# Designing a minibinder against a bacterial B12-binding domain

The starting design is a 91-residue minibinder that the model cannot place on its target with confidence. That target is a bacterial B12-binding domain-containing protein, possibly represented here by a single domain.

Target sequence: MAHSSRAVLQGRVLIGTVRGDIHDIGKTLVSILLSANGFQVDDLGVDVSVERFVEEAAAVDADLVCASALLSTTMGDQRKLVAEVRNAGLKAKVLVGGTPVSLAWAREIGADGFAENAVAAVAAAQSALRC

Starting design: NEESEEERKERELERLKELFIKFLDKLDDYVKGDDLDERELREAKEAFKAFDEILRENFGFTEEEIREFRREALSKFDDEFREFLEEKFGL

Structure prediction before any mutation:
């Protein structure tokens, strides 16, 4: 039975930082702003493997997967995540962000959206699900 | 179990307060661990601005109500952390 909660009017979001990242101030802010804008947010925390992202996204039937990378050396997991979400056949759109992450990088890896800050992340999430 | 608009906003405000306290708690951990770099300071400044904007735009808070919201949340933290916030963020 479908839920009638207002918490899922905008969609269900799974968020985390990729493996090797332990600072989560920006991710926490994105989670807060998405929640305030009507998204249901499941926060996986930090140091999240691509496998964990994919498994959890499937388990909750996520509409969005938001992955932040705060080090240039950990951005490769964002590429792998985009590929693995697609390979798994999940409906989820993939958004990427983080200090070293650029629009050019997001386009290169085939991400469904990019946000340079938490305010932009809300707009990107809304845009990704309206397509 | 239907919820009025006022009850929904009250629940959402309580959730926002819980998220803000969680953010402060994590920030306090970093401050006491002496591992907060310039990037993290910048991100924390943006976080405080975004909380203010949510309170202002989504809940109609005045600046005085925003200060009281922050004061209430910060009451759970020690003087060292509050002094750090005043010095670094003007809070």
């Amino acid at each position: 039975m479908a839920h009638s909660s207002r918490a899922v009017l905008q969609g269900r979001v799974l968020i985390g930082t990729v493996r090797g990242d332990i600072h989560d101030i920006g991710k926490t802010l994105v989670s807060i702003l998405l929640s305030a804008n009507g998204f249901q947010v499941d926060d996986l925390g930090v140091d999240v493997s691509v496998e964990r992202f994919v498994e959890e996204a499937a388990a909750v039937d996520a509409d969005l997967v938001c992955a932040s990378a705060l080090l240039s050396t950990t951005m490769g997991d964002q590429r792998k995540l985009v590929a693995e979400v697609r390979n798994a056949g999940l409906k989820a759109k993939v958004l990427v962000g983080g200090t070293p992450v650029s629009l050019a990088w997001a386009r290169e890896i085939g991400a469904d959206g990019f946000a340079e800050n938490a305010v932009a992340a809300v707009a990107a999430a809304q845009s990704a699900l309206r397509c | 179990n239907e919820e009025s608009e006022e009850e929904r906003k009250e629940r959402e405000l309580e959730r926002l307060k819980e998220l803000f306290i969680k953010f402060l708690d994590k920030l306090d951990d970093y401050v006491k661990g002496d591992d907060l770099d310039e990037r993290e300071l910048r991100e924390a400044k943006e976080a405080f601005k975004a909380f203010d904007e949510i309170l202002r735009e989504n809940f109609g808070f005045t600046e005085e109500e925003i200060r009281e919201f922050r004061r209430e949340a910060l009451s759970k933290f020690d003087d060292e952390f509050r002094e750090f916030l005043e010095e670094k963020f003007g809070l």

All structures and binding effects below are computed, not measured. Each design is compared with the parent sequence, the best one obtained up to that point.

## Helices 1 and 2 and the N-terminus

Design 1 changes E to Q at position 18, F to M at position 23 and N to R at position 58. Its predicted affinity comes out far ahead, and it becomes the parent sequence. A defined pose emerges, with M23 on helix 1 against target L29 and I32, and R58 on helix 2 hydrogen-bonded to the backbone of target A36. Q18 makes no lasting contact. Flexible methionine may suit this hydrophobic patch, but no mutation can be credited individually.

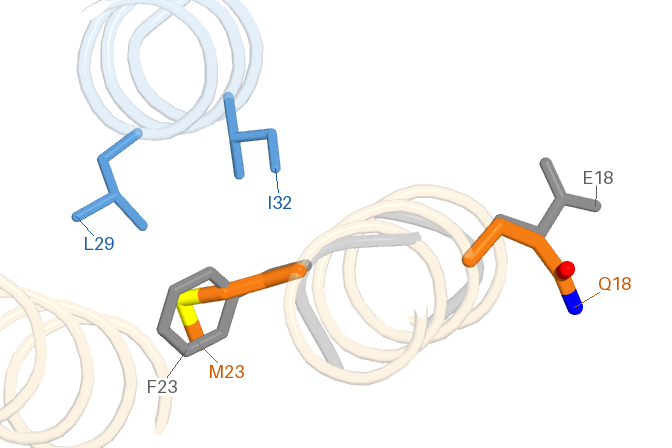
F to M at position 23 and E to Q at position 18 near target L29 and I32, with the old binder overlaid on the new pose (old side chains gray, new ones orange, target residues blue). These views use one predicted model apiece and draw its polar contacts as dashes; the text counts only contacts that most of the models share.

Design 2 changes L to M at position 19, E to Y at position 40 and E to K at position 43. These mutations likely make it a far looser binder, so the parent stays. The pose becomes uncertain. In the parent, L19 rests against target S35 and A36, E40 hydrogen-bonds to target H23, and E43 grazes the surface. Disturbing any of them could be responsible.

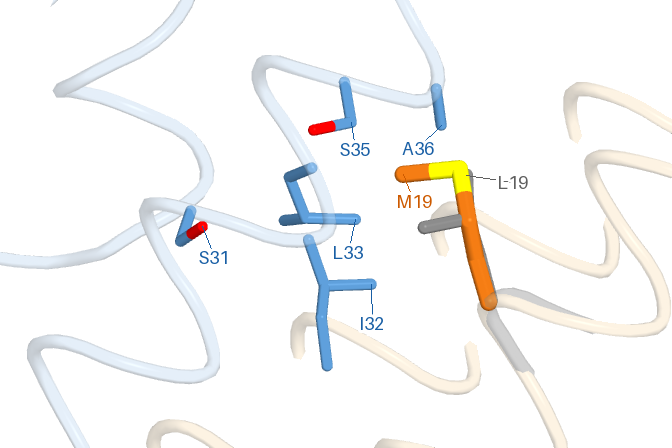
L to M at position 19, overlaid on the parent's pose beside target S31, I32, L33, S35 and A36.

Design 3 changes K to G at position 22. Predicted affinity declines, and the mutation is dropped. Lysine's hydrocarbon stem lies against target I32, which glycine hardly reaches. Glycine may also destabilize the helix.

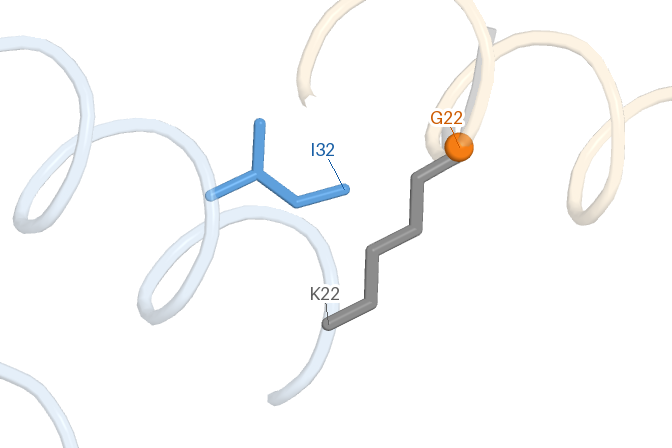
K to G at position 22, beside target I32.

Design 4, with E to P at position 2, is predicted to bind about as strongly as the parent, which is retained. Neither residue holds a contact from this terminal loop.

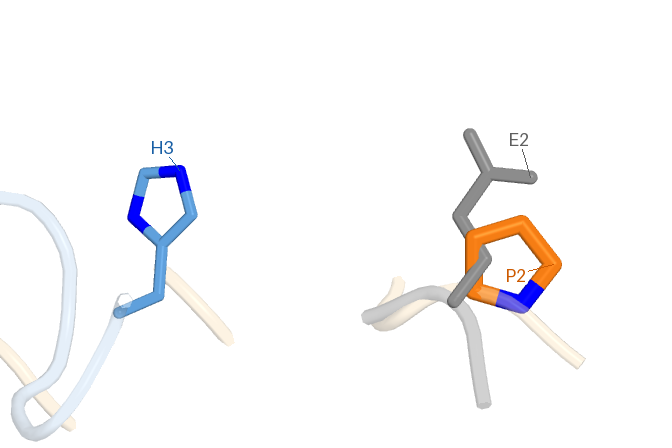
E to P at position 2, near target H3.

Design 5 introduces F to R at position 51, and the predicted verdict is severe impairment. The parent stays. F51 covers target I32 and L33, whereas arginine finds no steady partner and the pose changes. A charged group is probably a poor match for these aliphatic side chains.

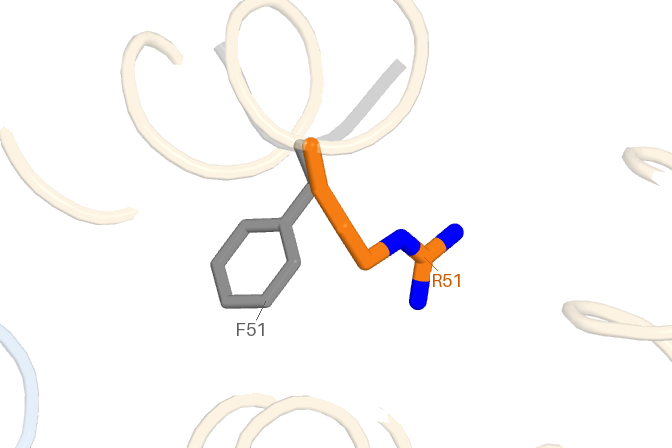
F to R at position 51, with the old binder overlaid on the new pose and no target residue close enough to draw.

Design 6 changes L to F at position 19. Its computed affinity falls far behind the parent's, and it is discarded. The binder shifts, moving residue 19 from target S35 and A36 to I25, T28, L29 and I32. The ring may not fit where leucine does, and contacts gained in another pose need not compensate.

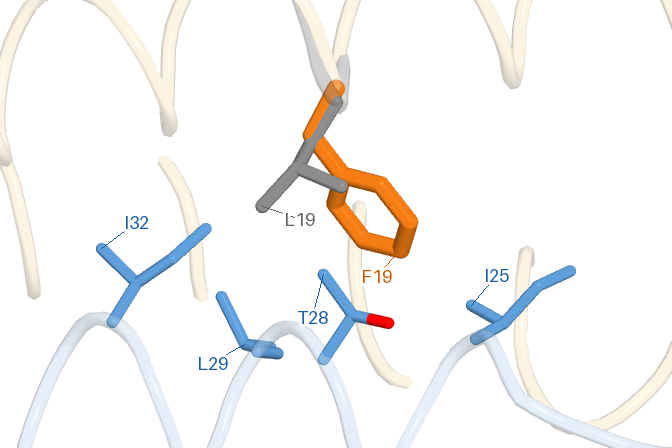
L to F at position 19 near target I25, T28, L29 and I32, with the old binder overlaid on the new pose.

Design 7 changes E to N at position 2 and A to E at position 47. The pair likely loosens binding and is dropped. In an altered pose, N2 hydrogen-bonds to target R6, while residue 47 moves from target L29 to I25. Crowding a carboxylate against a nonpolar surface is a plausible, though unisolated, cause.

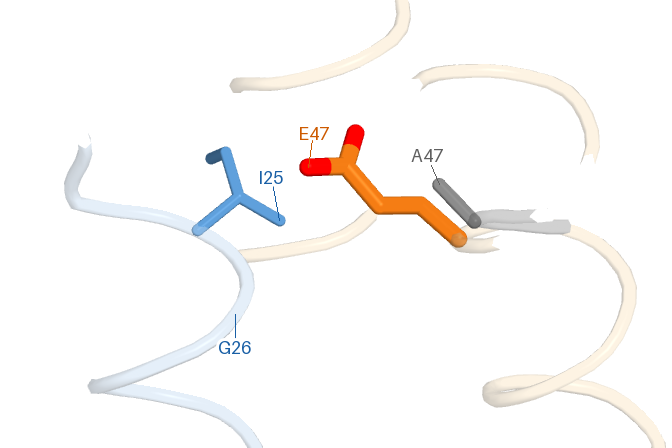
A to E at position 47 near target I25 and G26, with the old binder overlaid on the new pose.

## The polar rim

Design 8 changes E to Q at position 12, L to M at position 27 and E to S at position 43. Predicted affinity declines, so the parent stands. Residue 12 remains unengaged, and M27 meets target I25 as leucine does. Shorter S43 still grazes target L29 but loses light contact with G26, E116 and N117. These small differences do not clearly explain the result.

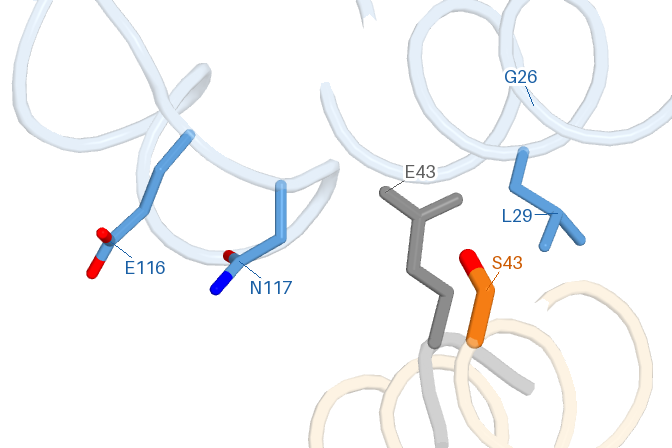
E to S at position 43, with target G26, L29, E116 and N117.

Design 9, with E to D at position 40, is predicted to bind more strongly and becomes the parent sequence. Both acids hydrogen-bond to target H23 and lie against H23 and I25, while binder Y30 loses a hydrogen bond to the backbone of target I25. The shorter aspartate may hold its partner with less freedom of motion, but the contacts alone do not explain the gain.

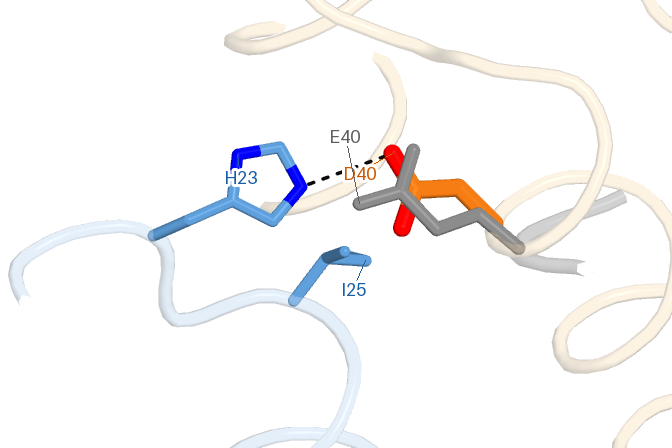
E to D at position 40, beside target H23 and I25.

Design 10 introduces K to R at position 22, with essentially no change in predicted binding, so lysine stays. Arginine keeps the contact with target I32 and adds a hydrogen bond to target S31 and a salt bridge to target D43. Binder R15, however, loses its hydrogen bond to the backbone of target S35. The changes may cancel, or water may compete for these polar groups.

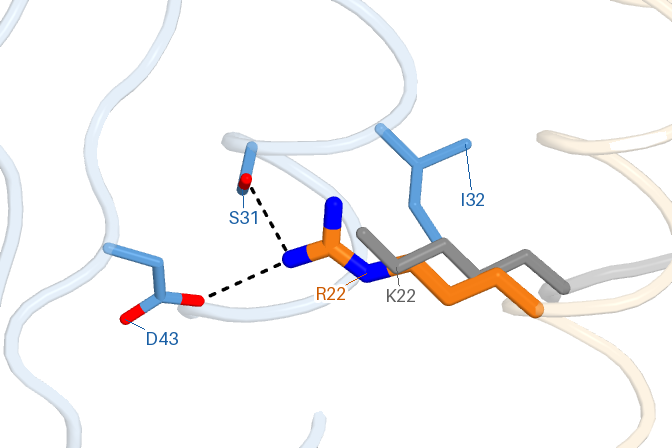
K to R at position 22, with target S31, I32 and D43.

Design 11 changes R to K at position 15 and E to L at position 46. Its predicted affinity comes out ahead, making it the parent sequence. K15 only brushes target S35, giving up arginine's hydrogen bond. Residue 46 trades a faint contact with target V119 for packing against N117. Replacing a charge with a nonpolar side chain may make burial easier, though the two effects are not separated.

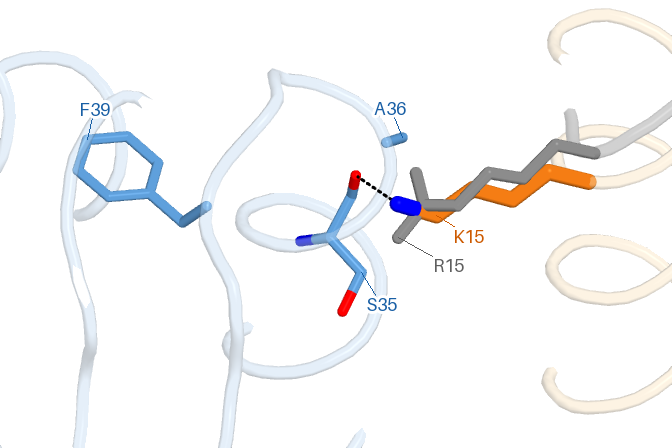
R to K at position 15, near target S35, A36 and F39.

## Helix 1 and its neighbors

Design 12 changes Y to L at position 30. This likely makes a far looser binder and is not kept. Y30 lies against target H23 and I25 and hydrogen-bonds to both the side chain and backbone of target D24. With leucine, the model no longer settles on a pose, suggesting that tyrosine's combination of ring and hydroxyl anchors this loop.

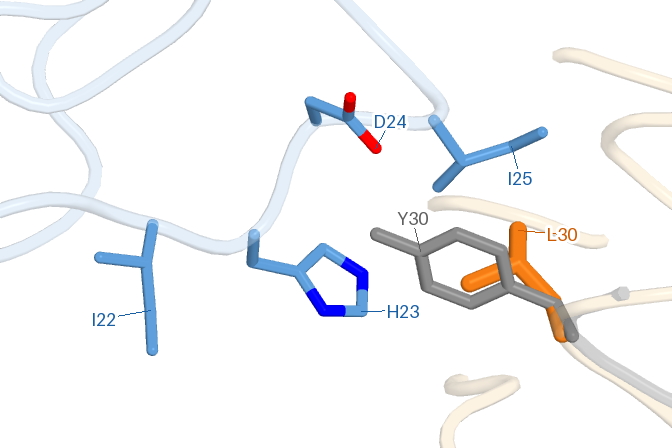
Y to L at position 30, overlaid on the parent's pose with target I22, H23, D24 and I25.

Design 13 makes K to R at position 22 in the current parent. Predicted affinity shows no real departure, and lysine remains. Here arginine simply rests against target I32, a job that either long stem appears able to do.

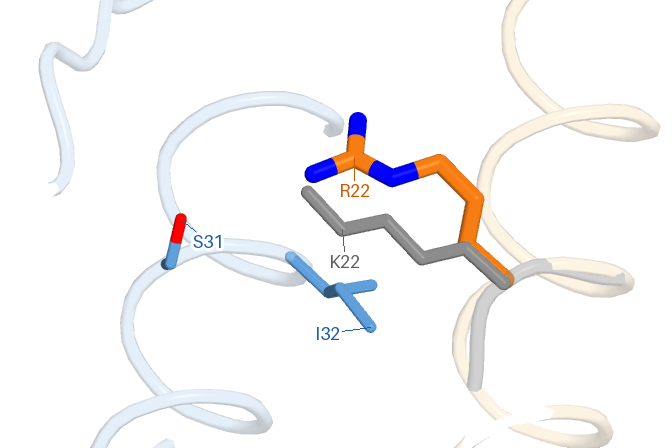
K to R at position 22, with target S31 and I32.

Design 14 changes E to L at position 12, K to R at position 26 and A to V at position 47. It is predicted to bind far more weakly and is discarded. In a different pose, L12 reaches target A36, and V47 grazes target I25 and G26 instead of L29 and L33. R26 loses lysine's salt bridge to target D24 and its packing against I25 and T28. Either that loss or the added bulk at position 47 could contribute.

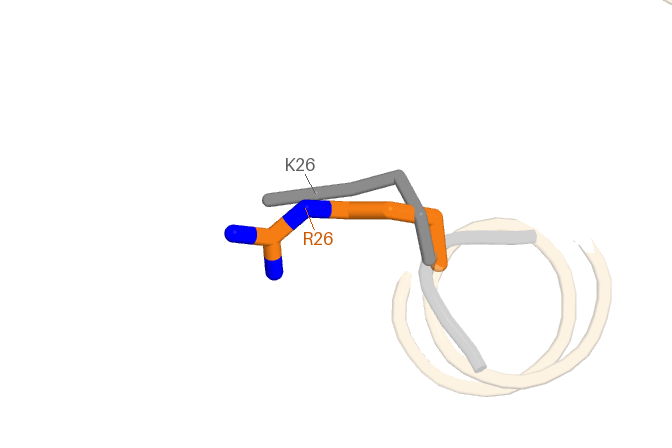
K to R at position 26, with the old binder overlaid on the new pose and no target residue within drawing range.

Design 15 introduces K to Y at position 22, K to Y at position 26 and L to N at position 46. The predicted verdict is severe impairment, and the parent stays. Y22 still meets target I32, but Y26 replaces the salt bridge to target D24 with a neutral hydrogen bond, and N46 leaves target N117 to skim V119. Binder A47 settles against target L29, while binder L27 loses target I25 and binder Y30 loses its hold on target H23 and the D24 backbone. The cost is probably spread across these contacts.

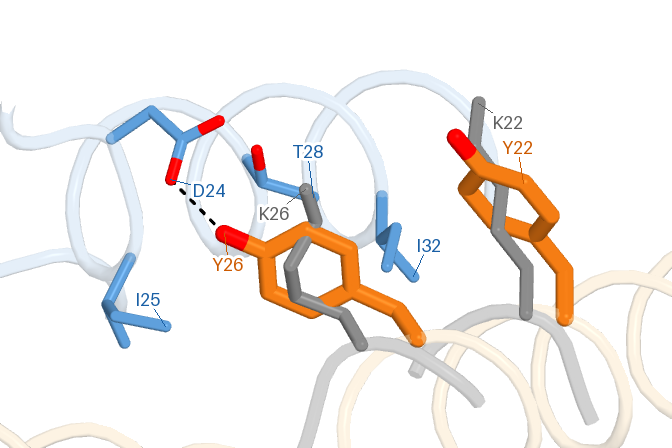
K to Y at positions 26 and 22, with target D24, I25, T28 and I32.

Design 16 changes R to K at position 8 and D to S at position 40. Its computed affinity comes out far behind, so both are dropped. K8 lies closer against target R6, and binder Y30 regains its hydrogen bond to the target I25 backbone. S40, however, loses target H23 and only grazes I25, making it the likelier cause.

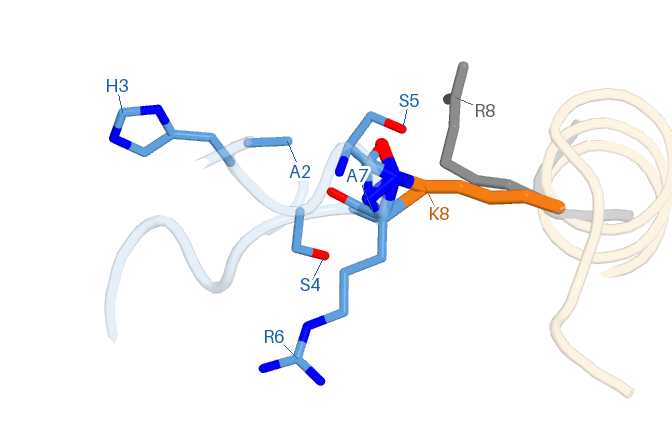
R to K at position 8, beside target A2, H3, S4, S5, R6 and A7.

Design 17 combines E to P at position 2 with K to R at position 22. Binding is likely neither tighter nor looser, and the parent stands. P2 remains unengaged and R22 preserves the contact with target I32.

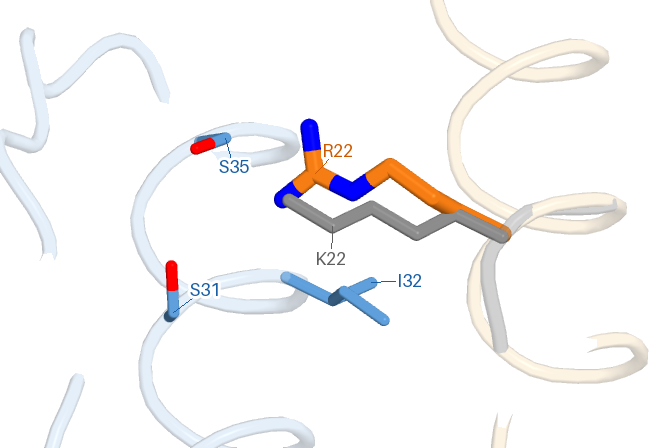
K to R at position 22, with target S31, I32 and S35.

Design 18 changes R to E at position 8. Predicted affinity holds about level, and the parent is retained. Glutamate gives up arginine's glancing contacts with target H3 and R6, which apparently contribute little.

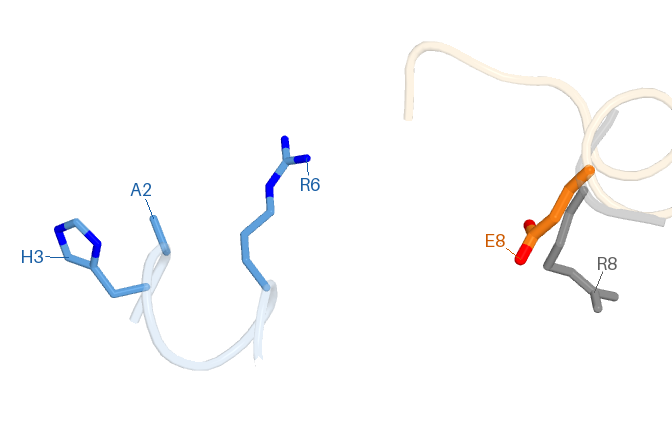
R to E at position 8, near target A2, H3 and R6.

## The assembled interface

Design 11 is the best overall, with a confidently modelled interface and far stronger predicted binding than the starting design. It carries forward K15, Q18, M23, D40, L46 and R58.

Final design: NEESEEERKERELEKLKQLFIKMLDKLDDYVKGDDLDERDLREAKLAFKAFDEILRERFGFTEEEIREFRREALSKFDDEFREFLEEKFGL

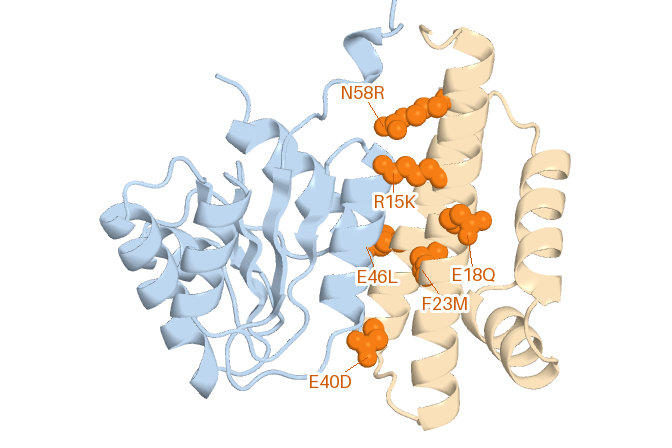
The final complex, with the target pale blue, the binder pale orange and side chains that differ from the start as orange spheres.

## What the target wants from a binder

The predictions favor nonpolar cover for the helix bearing target I25, L29, I32, L33 and A36, supplied by binder L19, M23, L27, A50 and F51. A long stem, from lysine or arginine, suits binder position 22.

At the target's H23 and D24 loop, they favor a lysine at binder position 26 for the salt bridge, a tyrosine at 30 for packing and hydrogen bonding, and an aspartate at 40. Around the rim, binder R58 hydrogen-bonds to target A36 and N37, binder R39 engages target T99 and E116, and binder E43 and L46 meet target N117, although none of these is tested alone.

The predictions argue against phenylalanine at binder position 19, glycine at 22, leucine at 30 and arginine at 51. Combined mutations also caution, less firmly, against enlarging A47 or replacing K26 or D40. Positions 2 and 8 appear to offer little, and extra contacts are of doubtful value when they come with a displaced pose.